# Binder mutations against a tetratricopeptide repeat-containing protein from Nocardioides

The surface that the binder covers is almost entirely helical and chemically mixed. Nonpolar side chains, among them tryptophans and methionines, lie beside acidic, basic and polar ones. The target is a tetratricopeptide repeat-containing protein from Nocardioides, and the sequence shown may be one domain of it. Repeats of this family are helical hairpins that commonly mediate contacts between proteins.

Target sequence: MALDRARAASSPVALDWDASLLHNIGMVHADAGDHEAALVAFEEALEARMRIGDPARTRVARWMVGWTLRLLGETERARDIQRALKDELDAIGEVDPYVDEELALLGG

In this target, the nonpolar part of the site includes Trp17, Leu21, Ile25, Met27, Val28, Val60, Trp63 and Met64. Around it lie the acids Asp18, Asp31 and Asp96, the bases Arg49 and Arg57, and the polar residues His23 and Asn24.

The binder is a designed miniprotein of 84 residues with four helices joined by loops.

Starting binder sequence: DDDDEDDADLERRLRELKGIPLDLSPVARIRDPAERRRAFRRYQRRRLREMTPEEARAAAARPPSTDPEALAAQLRYQLRILRQ

In silico complex, binder last:
Amino acid sequence: MALDRARAASSPVALDWDASLLHNIGMVHADAGDHEAALVAFEEALEARMRIGDPARTRVARWMVGWTLRLLGETERARDIQRALKDELDAIGEVDPYVDEELALLGG
Amino acid sequence: DDDDEDDADLERRLRELKGIPLDLSPVARIRDPAERRRAFRRYQRRRLREMTPEEARAAAARPPSTDPEALAAQLRYQLRILRQ
Repeated sequence: MALDRARAASSPVALDWDASLLHNIGMVHADAGDHEAALVAFEEALEARMRIGDPARTRVARWMVGWTLRLLGETERARDIQRALKDELDAIGEVDPYVDEELALLGG
Repeated sequence: DDDDEDDADLERRLRELKGIPLDLSPVARIRDPAERRRAFRRYQRRRLREMTPEEARAAAARPPSTDPEALAAQLRYQLRILRQ
């Protein structure tokens, strides 16, 4: 019991579940139209992903924050995020159509 | 091939996780429901194959830090994806 909880607390699976839960909370709020609550949850998920250090999942978390900011009317902040993601992807020779789509909606 | 055989097994394993939500990040941005469902099933099968039974039990034992209403809504959302 105590060993299992201690192992779960430091386990990569347990940390991944915590970050995933925060992201999923954001999705529930966004689906309900509460974009302010979604933003809080997505920002917490982003912090969790940064601590884990998975670059691909961290980029998705950043995208979700940018996407939510656009829906809240925070256009300049949203654009800054999506541009930073685009620059990172260009630097590694990758394309993310969802980033390109958001930049188009944001006027580049 | 293995996908057809595994649908019943996948649903059983999801019930054994007792509604602990799987990460929606890989499919969160897919807007088409049929495409999202297919991608989610591929992701779930991969994730469940990588997880040991001990790791699954540890994750299920960890208390969620969420509002129970939000967790229930998320579970309903995942089940809706799977049942279309």

Structures and binding outcomes alike came from computation, not from experiment. No reliable placement of the starting binder on the target was obtained, so its contacts were unknown. It served as the first baseline, and each trial below was compared with the best design up to that point.

## 1. Trial 1: asparagine in place of Asp23 and Arg29

Both mutations lay in the long loop between the binder's first two helices. One removed a negative charge and the other a positive charge. What Asp23 and Arg29 touched could not be said, since the baseline had no dependable pose.

Predicted affinity fell, and the baseline was kept. The variant had no trustworthy pose either. Losing two charges that might have paired with the target is a possible reason, but the two mutations were not separated.

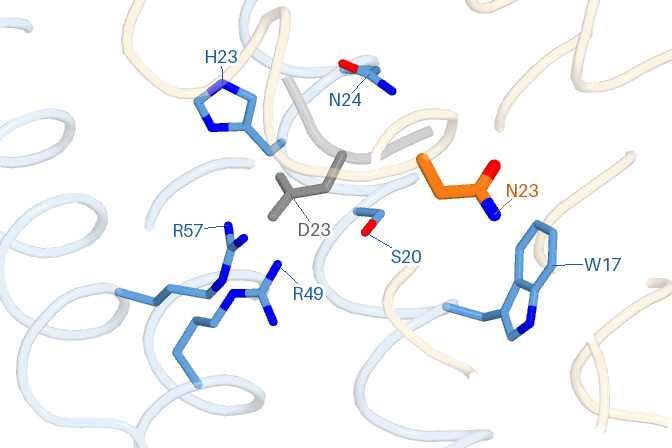
Close-up of asparagine in place of binder Asp23, with the old side chain gray, the new one orange and target residues Trp17, Ser20, His23, Asn24, Arg49 and Arg57 blue. Only one of the repeated predictions is pictured each time, with dashes for its possible hydrogen bonds; the text follows the consensus of the predictions, so the two can differ.

## 2. Trial 2: alanine in place of Pro21, glutamate in place of Asp23, proline in place of Ala73, aspartate in place of Tyr77

The first two mutations fell in the same loop, and the other two in the fourth helix. Glutamate kept the charge of Asp23 on a longer side chain, while aspartate replaced a large aromatic ring with a small acid. The old residues' contacts were again undefined.

The combination was predicted to weaken binding and was not carried forward. No usable pose emerged. Proline tends to interrupt helices, so its place in helix 4 may have contributed, though the four changes cannot be told apart.

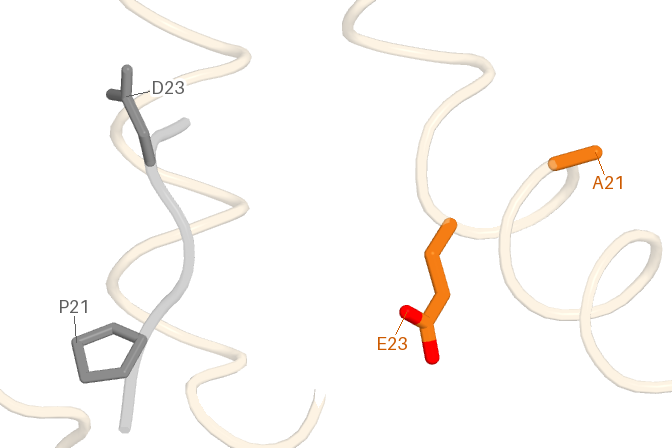
Close-up of glutamate in place of binder Asp23 and alanine in place of Pro21, the old binder laid onto the new pose, with no target residue close enough to be drawn.

## 3. Trial 3: lysine in place of Pro26

This single mutation exchanged a rigid, nonpolar loop residue for a flexible, positively charged one. No contact could be assigned to Pro26 beforehand.

The baseline stood, as predicted affinity was lower with lysine. The new side chain could not be placed with confidence. Greater loop flexibility is one possible cause.

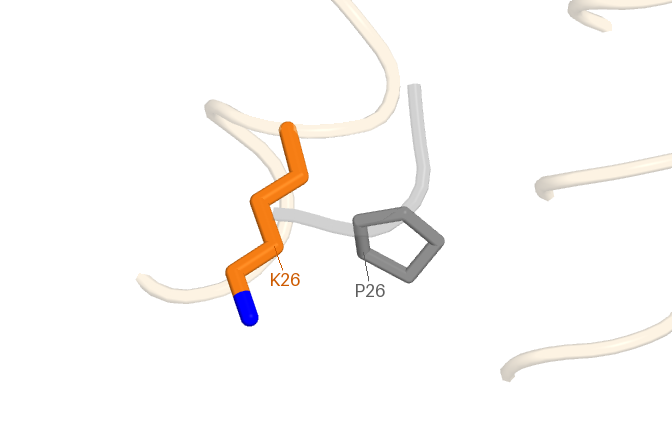
Close-up of lysine in place of binder Pro26, the old binder laid onto the new pose, with no target residue close enough to be drawn.

## 4. Trial 4: glutamine in place of Arg29

Here Arg29 was changed alone. Glutamine is also polar and fairly long, but it carries no charge. The arginine's partners, if any, were not known.

The mutation was predicted to weaken binding, so Arg29 stayed. With no reliable pose on either side, the contacts did not explain the result, though it would fit a useful positive charge at this position.

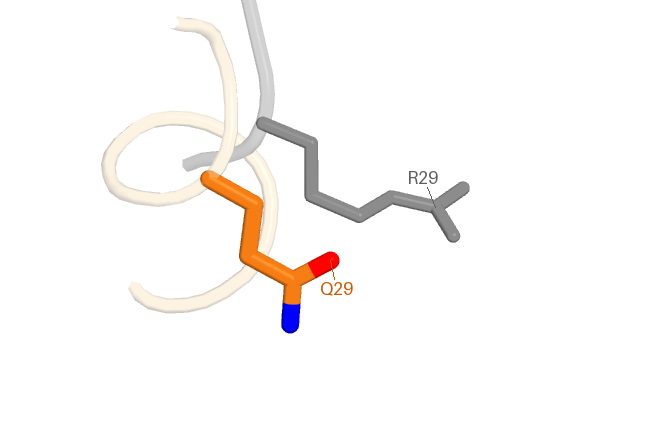
Close-up of glutamine in place of binder Arg29, the old binder laid onto the new pose, with no target residue close enough to be drawn.

## 5. Trial 5: tyrosine in place of Arg47

Arg47 sat in the second helix. The mutation replaced its positive charge with an aromatic ring bearing a hydroxyl group. Whether Arg47 met the target was unclear.

Predicted affinity dropped, and the baseline did not change. Tyrosine gave no interpretable interface, so the cause remained open.

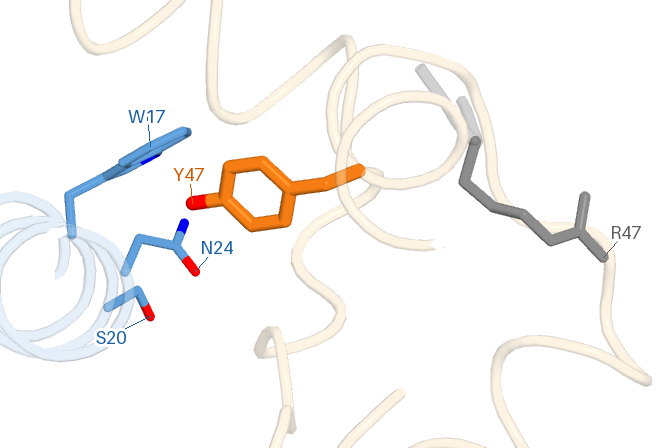
Close-up of tyrosine in place of binder Arg47, the old binder laid onto the new pose, with target residues Trp17, Ser20 and Asn24.

## 6. Trial 6: arginine in place of Ala73 and Gln78

Both mutations were in helix 4, and each added a long, positively charged side chain. Neither Ala73 nor Gln78 had an established contact.

Together they were predicted to weaken binding, and neither was retained. The variant's pose was not dependable. Nothing in the models showed which arginine mattered, or why.

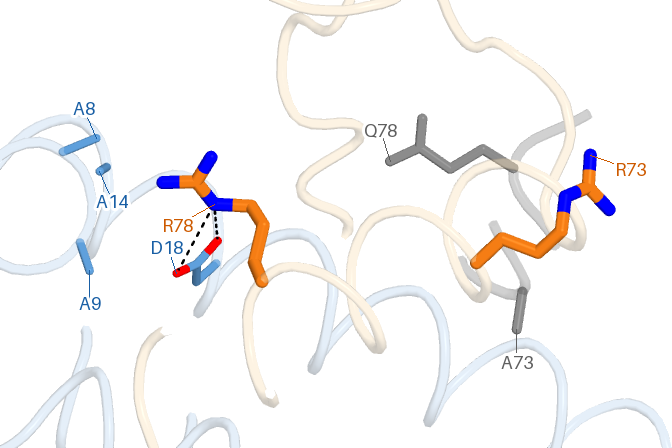
Close-up of arginine in place of binder Gln78 and Ala73, the old binder laid onto the new pose, with target residues Ala8, Ala9, Ala14 and Asp18.

## 7. Trial 7: alanine in place of Leu22, threonine in place of Ser25

These loop mutations trimmed a large nonpolar side chain at one position and added a methyl group at the other. The contacts of Leu22 and Ser25 were still unresolved.

The pair lowered predicted affinity, leaving the baseline as it was. No firm pose appeared. Loss of leucine's nonpolar bulk might have mattered, but threonine's share was not isolated.

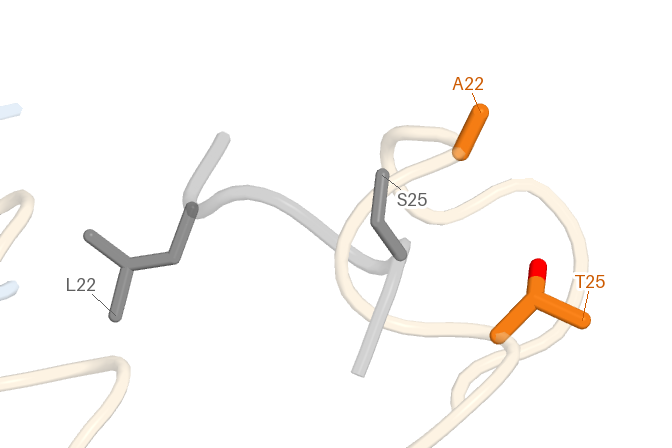
Close-up of threonine in place of binder Ser25 and alanine in place of Leu22, the old binder laid onto the new pose, with no target residue close enough to be drawn.

## 8. Trial 8: valine in place of Glu5, alanine in place of Arg31, glutamate in place of Ala58, leucine in place of Gln78

The four mutations were spread over helix 1, the long loop, helix 3 and helix 4. Three removed polar or charged groups, and the fourth added an acid. None of the original residues had a known partner on the target.

As a set, they were predicted to weaken binding, and the baseline remained. The pose was still uncertain, so no reason could be assigned to any one change.

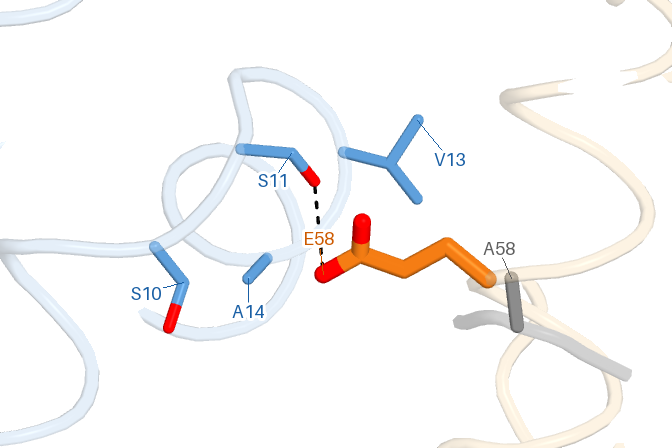
Close-up of glutamate in place of binder Ala58, the old binder laid onto the new pose, with target residues Ser10, Ser11, Val13 and Ala14.

## 9. Trial 9: glycine in place of Lys18, glutamate in place of Ala73

Glycine removed a charged side chain at the start of the long loop, next to the existing Gly19. Glutamate added a longer, acidic side chain in helix 4. Contacts before the change were undefined.

Predicted affinity rose, and both mutations entered the baseline. A credible pose now appeared, in which Glu73 lay against target Ile25 while Gly18 had no lasting contact. The reach of Glu73 may have helped, but glycine's effect on the loop could not be excluded.

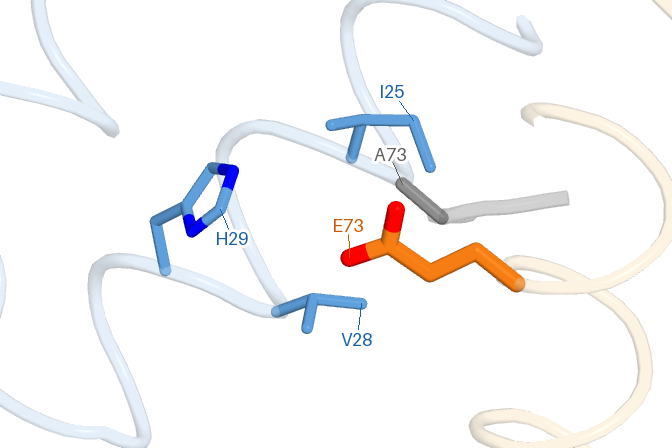
Close-up of glutamate in place of binder Ala73, the old binder laid onto the new pose, with target residues Ile25, Val28 and His29.

## 10. Trial 10: glutamate in place of Arg37

Arg37, in helix 2, had no stable contact with the target in the baseline. The mutation reversed its charge.

Predicted affinity fell sharply, and Arg37 was kept. The confident pose was lost. An acid here may be unfavorable near the target's Asp31, although the baseline contacts alone did not foretell so large a loss.

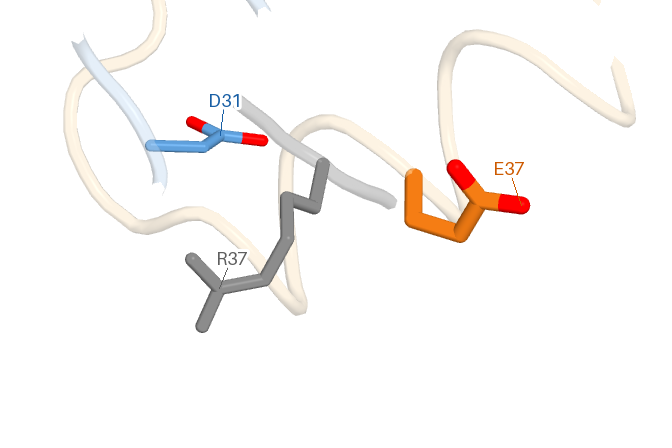
Close-up of glutamate in place of binder Arg37, the variant laid onto the earlier design's pose, with target residue Asp31.

## 11. Trial 11: methionine in place of Ser65

Ser65, at the end of helix 3, made no consistent contact with the target. Methionine was larger and nonpolar.

This mutation was predicted to weaken binding greatly, and the baseline held. Again the pose could no longer be trusted. The added bulk may have fitted poorly, but the contacts did not show how.

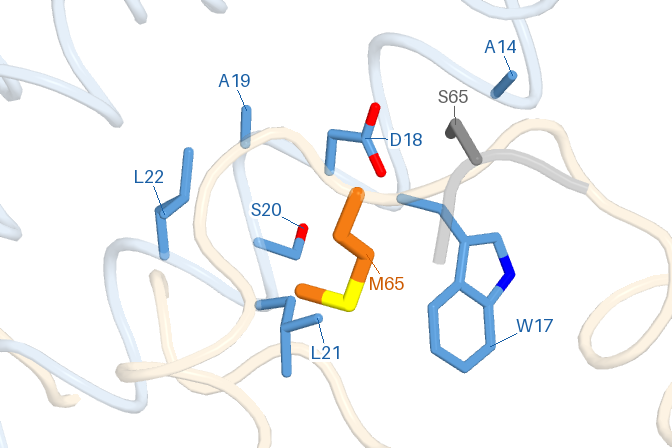
Close-up of methionine in place of binder Ser65, the variant laid onto the earlier design's pose, with target residues Ala14, Trp17, Asp18, Ala19, Ser20, Leu21 and Leu22.

## 12. Trial 12: glutamate in place of Ala28 and Thr66

Ala28, in the long loop, lay against target Met27 and Met64. Thr66, in the loop before helix 4, made only marginal contact with target Asp18 and Leu21. Both positions received a larger, negatively charged side chain.

A large fall in predicted affinity followed, and neither mutation was kept. No reliable interface remained. Acids beside nonpolar methionines and near Asp18 were probably poorly matched, but the trial did not separate the two sites.

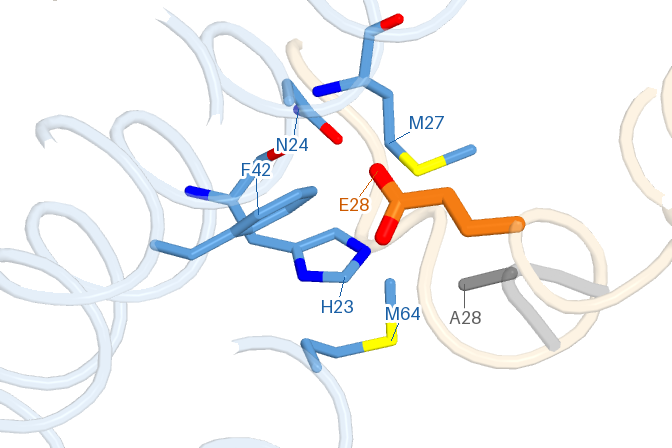
Close-up of glutamate in place of binder Ala28, the variant laid onto the earlier design's pose, with target residues His23, Asn24, Met27, Phe42 and Met64.

## 13. Trial 13: serine in place of Ala28

The same loop position was changed alone, from the alanine that lay against target Met27 and Met64 to a residue of similar size with a hydroxyl group.

Predicted affinity rose by a large margin, and Ser28 joined the baseline. It kept both methionine contacts and gained a hydrogen bond to target His23. Elsewhere, binder Pro21 now packed against target Ser20. The likely reason is that serine added polarity without much bulk.

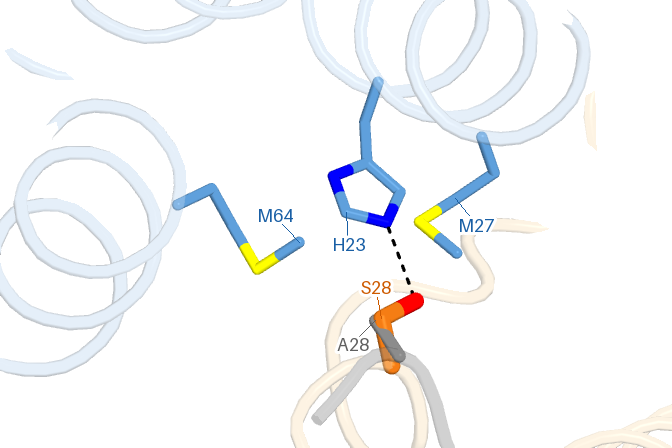
Close-up of serine in place of binder Ala28, with target residues His23, Met27 and Met64.

## 14. Trial 14: phenylalanine in place of Pro21, proline in place of Ser28, methionine in place of Arg29, histidine in place of Arg62

In the baseline, Pro21 packed against target Trp17, Ser20 and Leu21, and Ser28 held its hydrogen bond to His23 beside the two methionines. Arg29 formed a salt bridge with target Asp96 and lay against Val60, Trp63, Met64 and Tyr98. Arg62, in helix 3, rested on Trp17.

The four mutations together were predicted to weaken binding severely, and none was adopted. The binder settled in a different pose. Met29 touched target His23, Val60 and Ala61, while the other three new residues had no lasting contact. Methionine cannot form arginine's salt bridge, which may account for part of the loss.

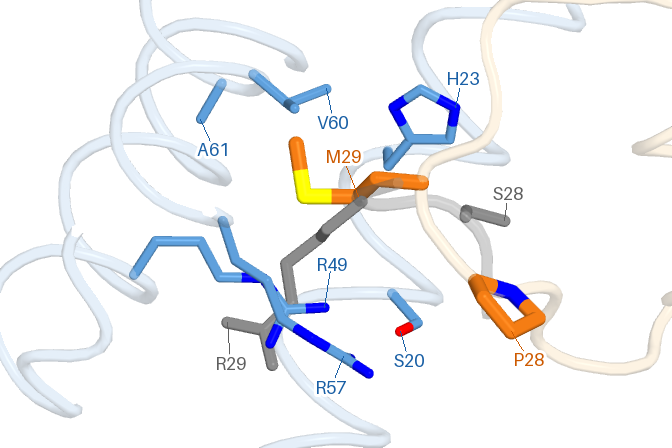
Close-up of methionine in place of binder Arg29 and proline in place of Ser28, the old binder laid onto the new pose, with target residues Ser20, His23, Arg49, Arg57, Val60 and Ala61.

## 15. Trial 15: arginine in place of Glu73, leucine in place of Gln78

Glu73 packed against target Ile25 and Val28, and Gln78 only grazed Asn24. The mutations reversed the charge at the first site and made the second nonpolar.

The pair was predicted to strengthen binding, and both changes were carried forward. Arg73 kept the contacts with Ile25 and Val28, whereas Leu78 had no steady contact. Binder Arg37 gained a salt bridge with target Asp31, but binder Arg31 now sat near the like-charged target Arg70. The new salt bridge may have helped, although neither mutation made it directly.

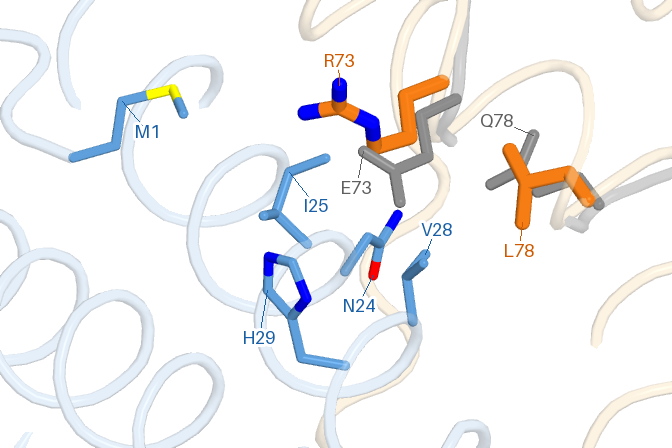
Close-up of arginine in place of binder Glu73 and leucine in place of Gln78, with target residues Met1, Asn24, Ile25, Val28 and His29.

## 16. Trial 16: tyrosine in place of Ser25, lysine in place of Arg37, tyrosine in place of Phe40, valine in place of Leu71

Through its backbone, Ser25 made a hydrogen bond to target His23, which it also packed against. Arg37 held its salt bridge with Asp31, Phe40 lay on Met27, and Leu71 lay on Leu21.

Predicted affinity fell, so the baseline was unchanged. Tyr25 reached target His23, Arg57 and Val60, but its backbone hydrogen bond was gone. Lys37 and Tyr40 made only faint contact with their old partners, and Val71 still met Leu21. Binder Ala59 gained contact with Trp17 and Gln74 with Ile25, while Ala70, Arg73 and Tyr77 each lost one. The weakened charge pairing at Asp31 is a plausible factor, not an isolated one.

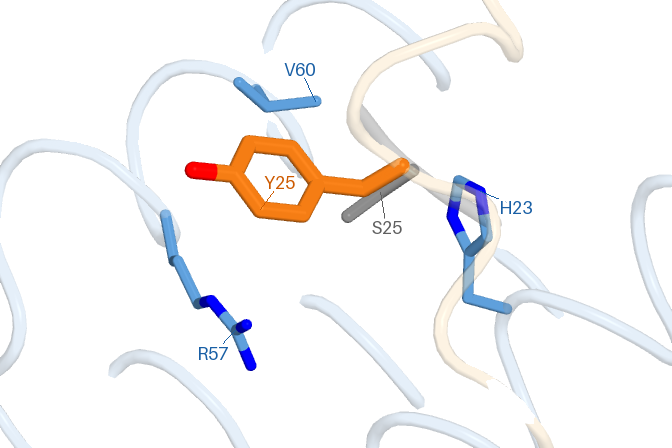
Close-up of tyrosine in place of binder Ser25, with target residues His23, Arg57 and Val60.

## 17. Trial 17: valine in place of Pro21, proline in place of Leu71

Pro21 packed against target Trp17, Ser20 and Leu21. Leu71, in helix 4, packed against Leu21.

The two mutations brought a large drop in predicted affinity, and the baseline stayed in place. Val21 kept only a slight touch on Trp17, whereas Pro71 still met Leu21. Proline's tendency to disturb helices may have added to the lost loop contacts, but the trial could not apportion the effect.

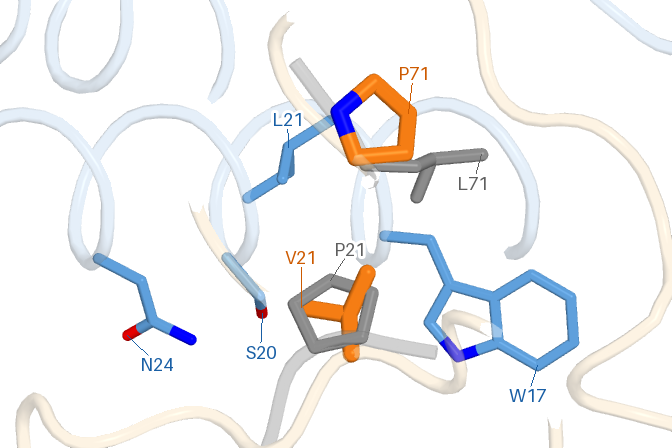
Close-up of valine in place of binder Pro21 and proline in place of Leu71, with target residues Trp17, Ser20, Leu21 and Asn24.

## 18. Trial 18: alanine in place of Arg31, glutamate in place of Ala58, arginine in place of Ala60, isoleucine in place of Pro63

Arg31 made salt bridges with target Glu101 and Glu102 but sat close to the like-charged Arg70. Pro63 touched Ala14, while Ala58 and Ala60 had no steady contact. The last three residues all belonged to helix 3.

Predicted affinity rose, and all four mutations were accepted. Glu58 now packed against Trp17, while positions 31, 60 and 63 had no stable contact. Binder Arg62 gained a salt bridge with target Asp18 and contact with Ala14, and Leu71 lost its contact with Leu21. Relief of the repulsion at Arg70 may have offset the lost salt bridges, but the gain belongs to the set.

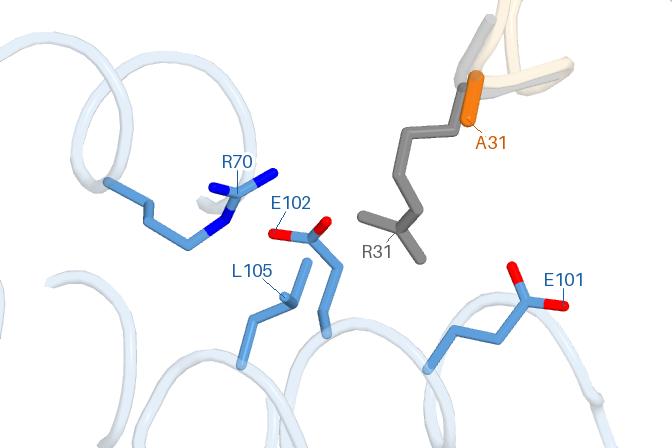
Close-up of alanine in place of binder Arg31, with target residues Arg70, Glu101, Glu102 and Leu105.

## The final design

The design from Trial 18 was the overall best, with predicted affinity far above that of the starting binder and a confidently modelled interface.

Final binder sequence: DDDDEDDADLERRLRELGGIPLDLSPVSRIADPAERRRAFRRYQRRRLREMTPEEAREARARIPSTDPEALARQLRYLLRILRQ

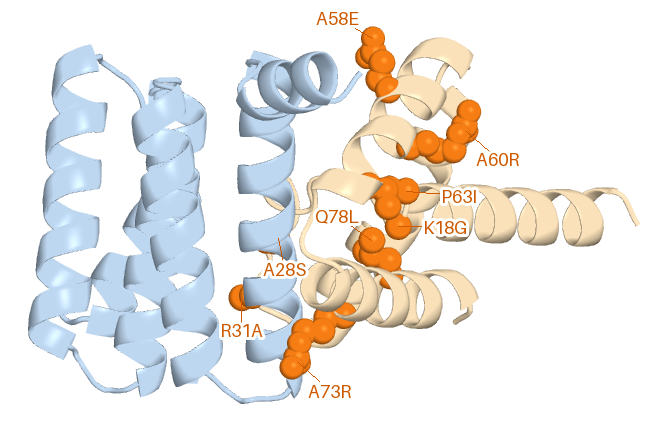
The whole final complex, with the target pale blue, the binder pale orange and the side chains that differ from the starting design shown as orange spheres.

## What this target wants from a binder

The predictions favor a long loop that fits closely between the target's helices. Pro21 rested on Trp17, and alanine, phenylalanine and valine there all appeared in weaker combinations. Leu22, Leu24 and Ser25 made backbone hydrogen bonds to Asn24 or His23, so the loop's shape seemed to matter as well as its side chains. Position 28 gave the clearest lesson: small, polar serine outperformed alanine when changed alone, while glutamate and proline occurred only in poorer sets.

Charges should be matched to their partners. In the final model, Asp23 paired with Arg49 and Arg57, Arg29 with Asp96, Arg36 with Asp31, and Arg62 with Asp18. Neutral glutamine in place of Arg29 alone was predicted to be worse, as was an acid in place of Arg37. Arg37 had no listed contact in the final model, however, so its role is less certain.

Helices 2 and 4 should offer nonpolar or mixed surfaces: Phe40 toward Met27, Ala70 toward Leu21 and Ile25, and Tyr77 toward Met27, Val28 and Asp31. Gln74 added a hydrogen bond to Asn24. A long side chain at position 73 could cover Ile25 with either charge, although its effect was never isolated. On helix 3, Glu58 and Ala59 both met Trp17.

The predictions advise against acids near Asp31 or the methionines, methionine at position 65, and, more tentatively, proline within helix 4.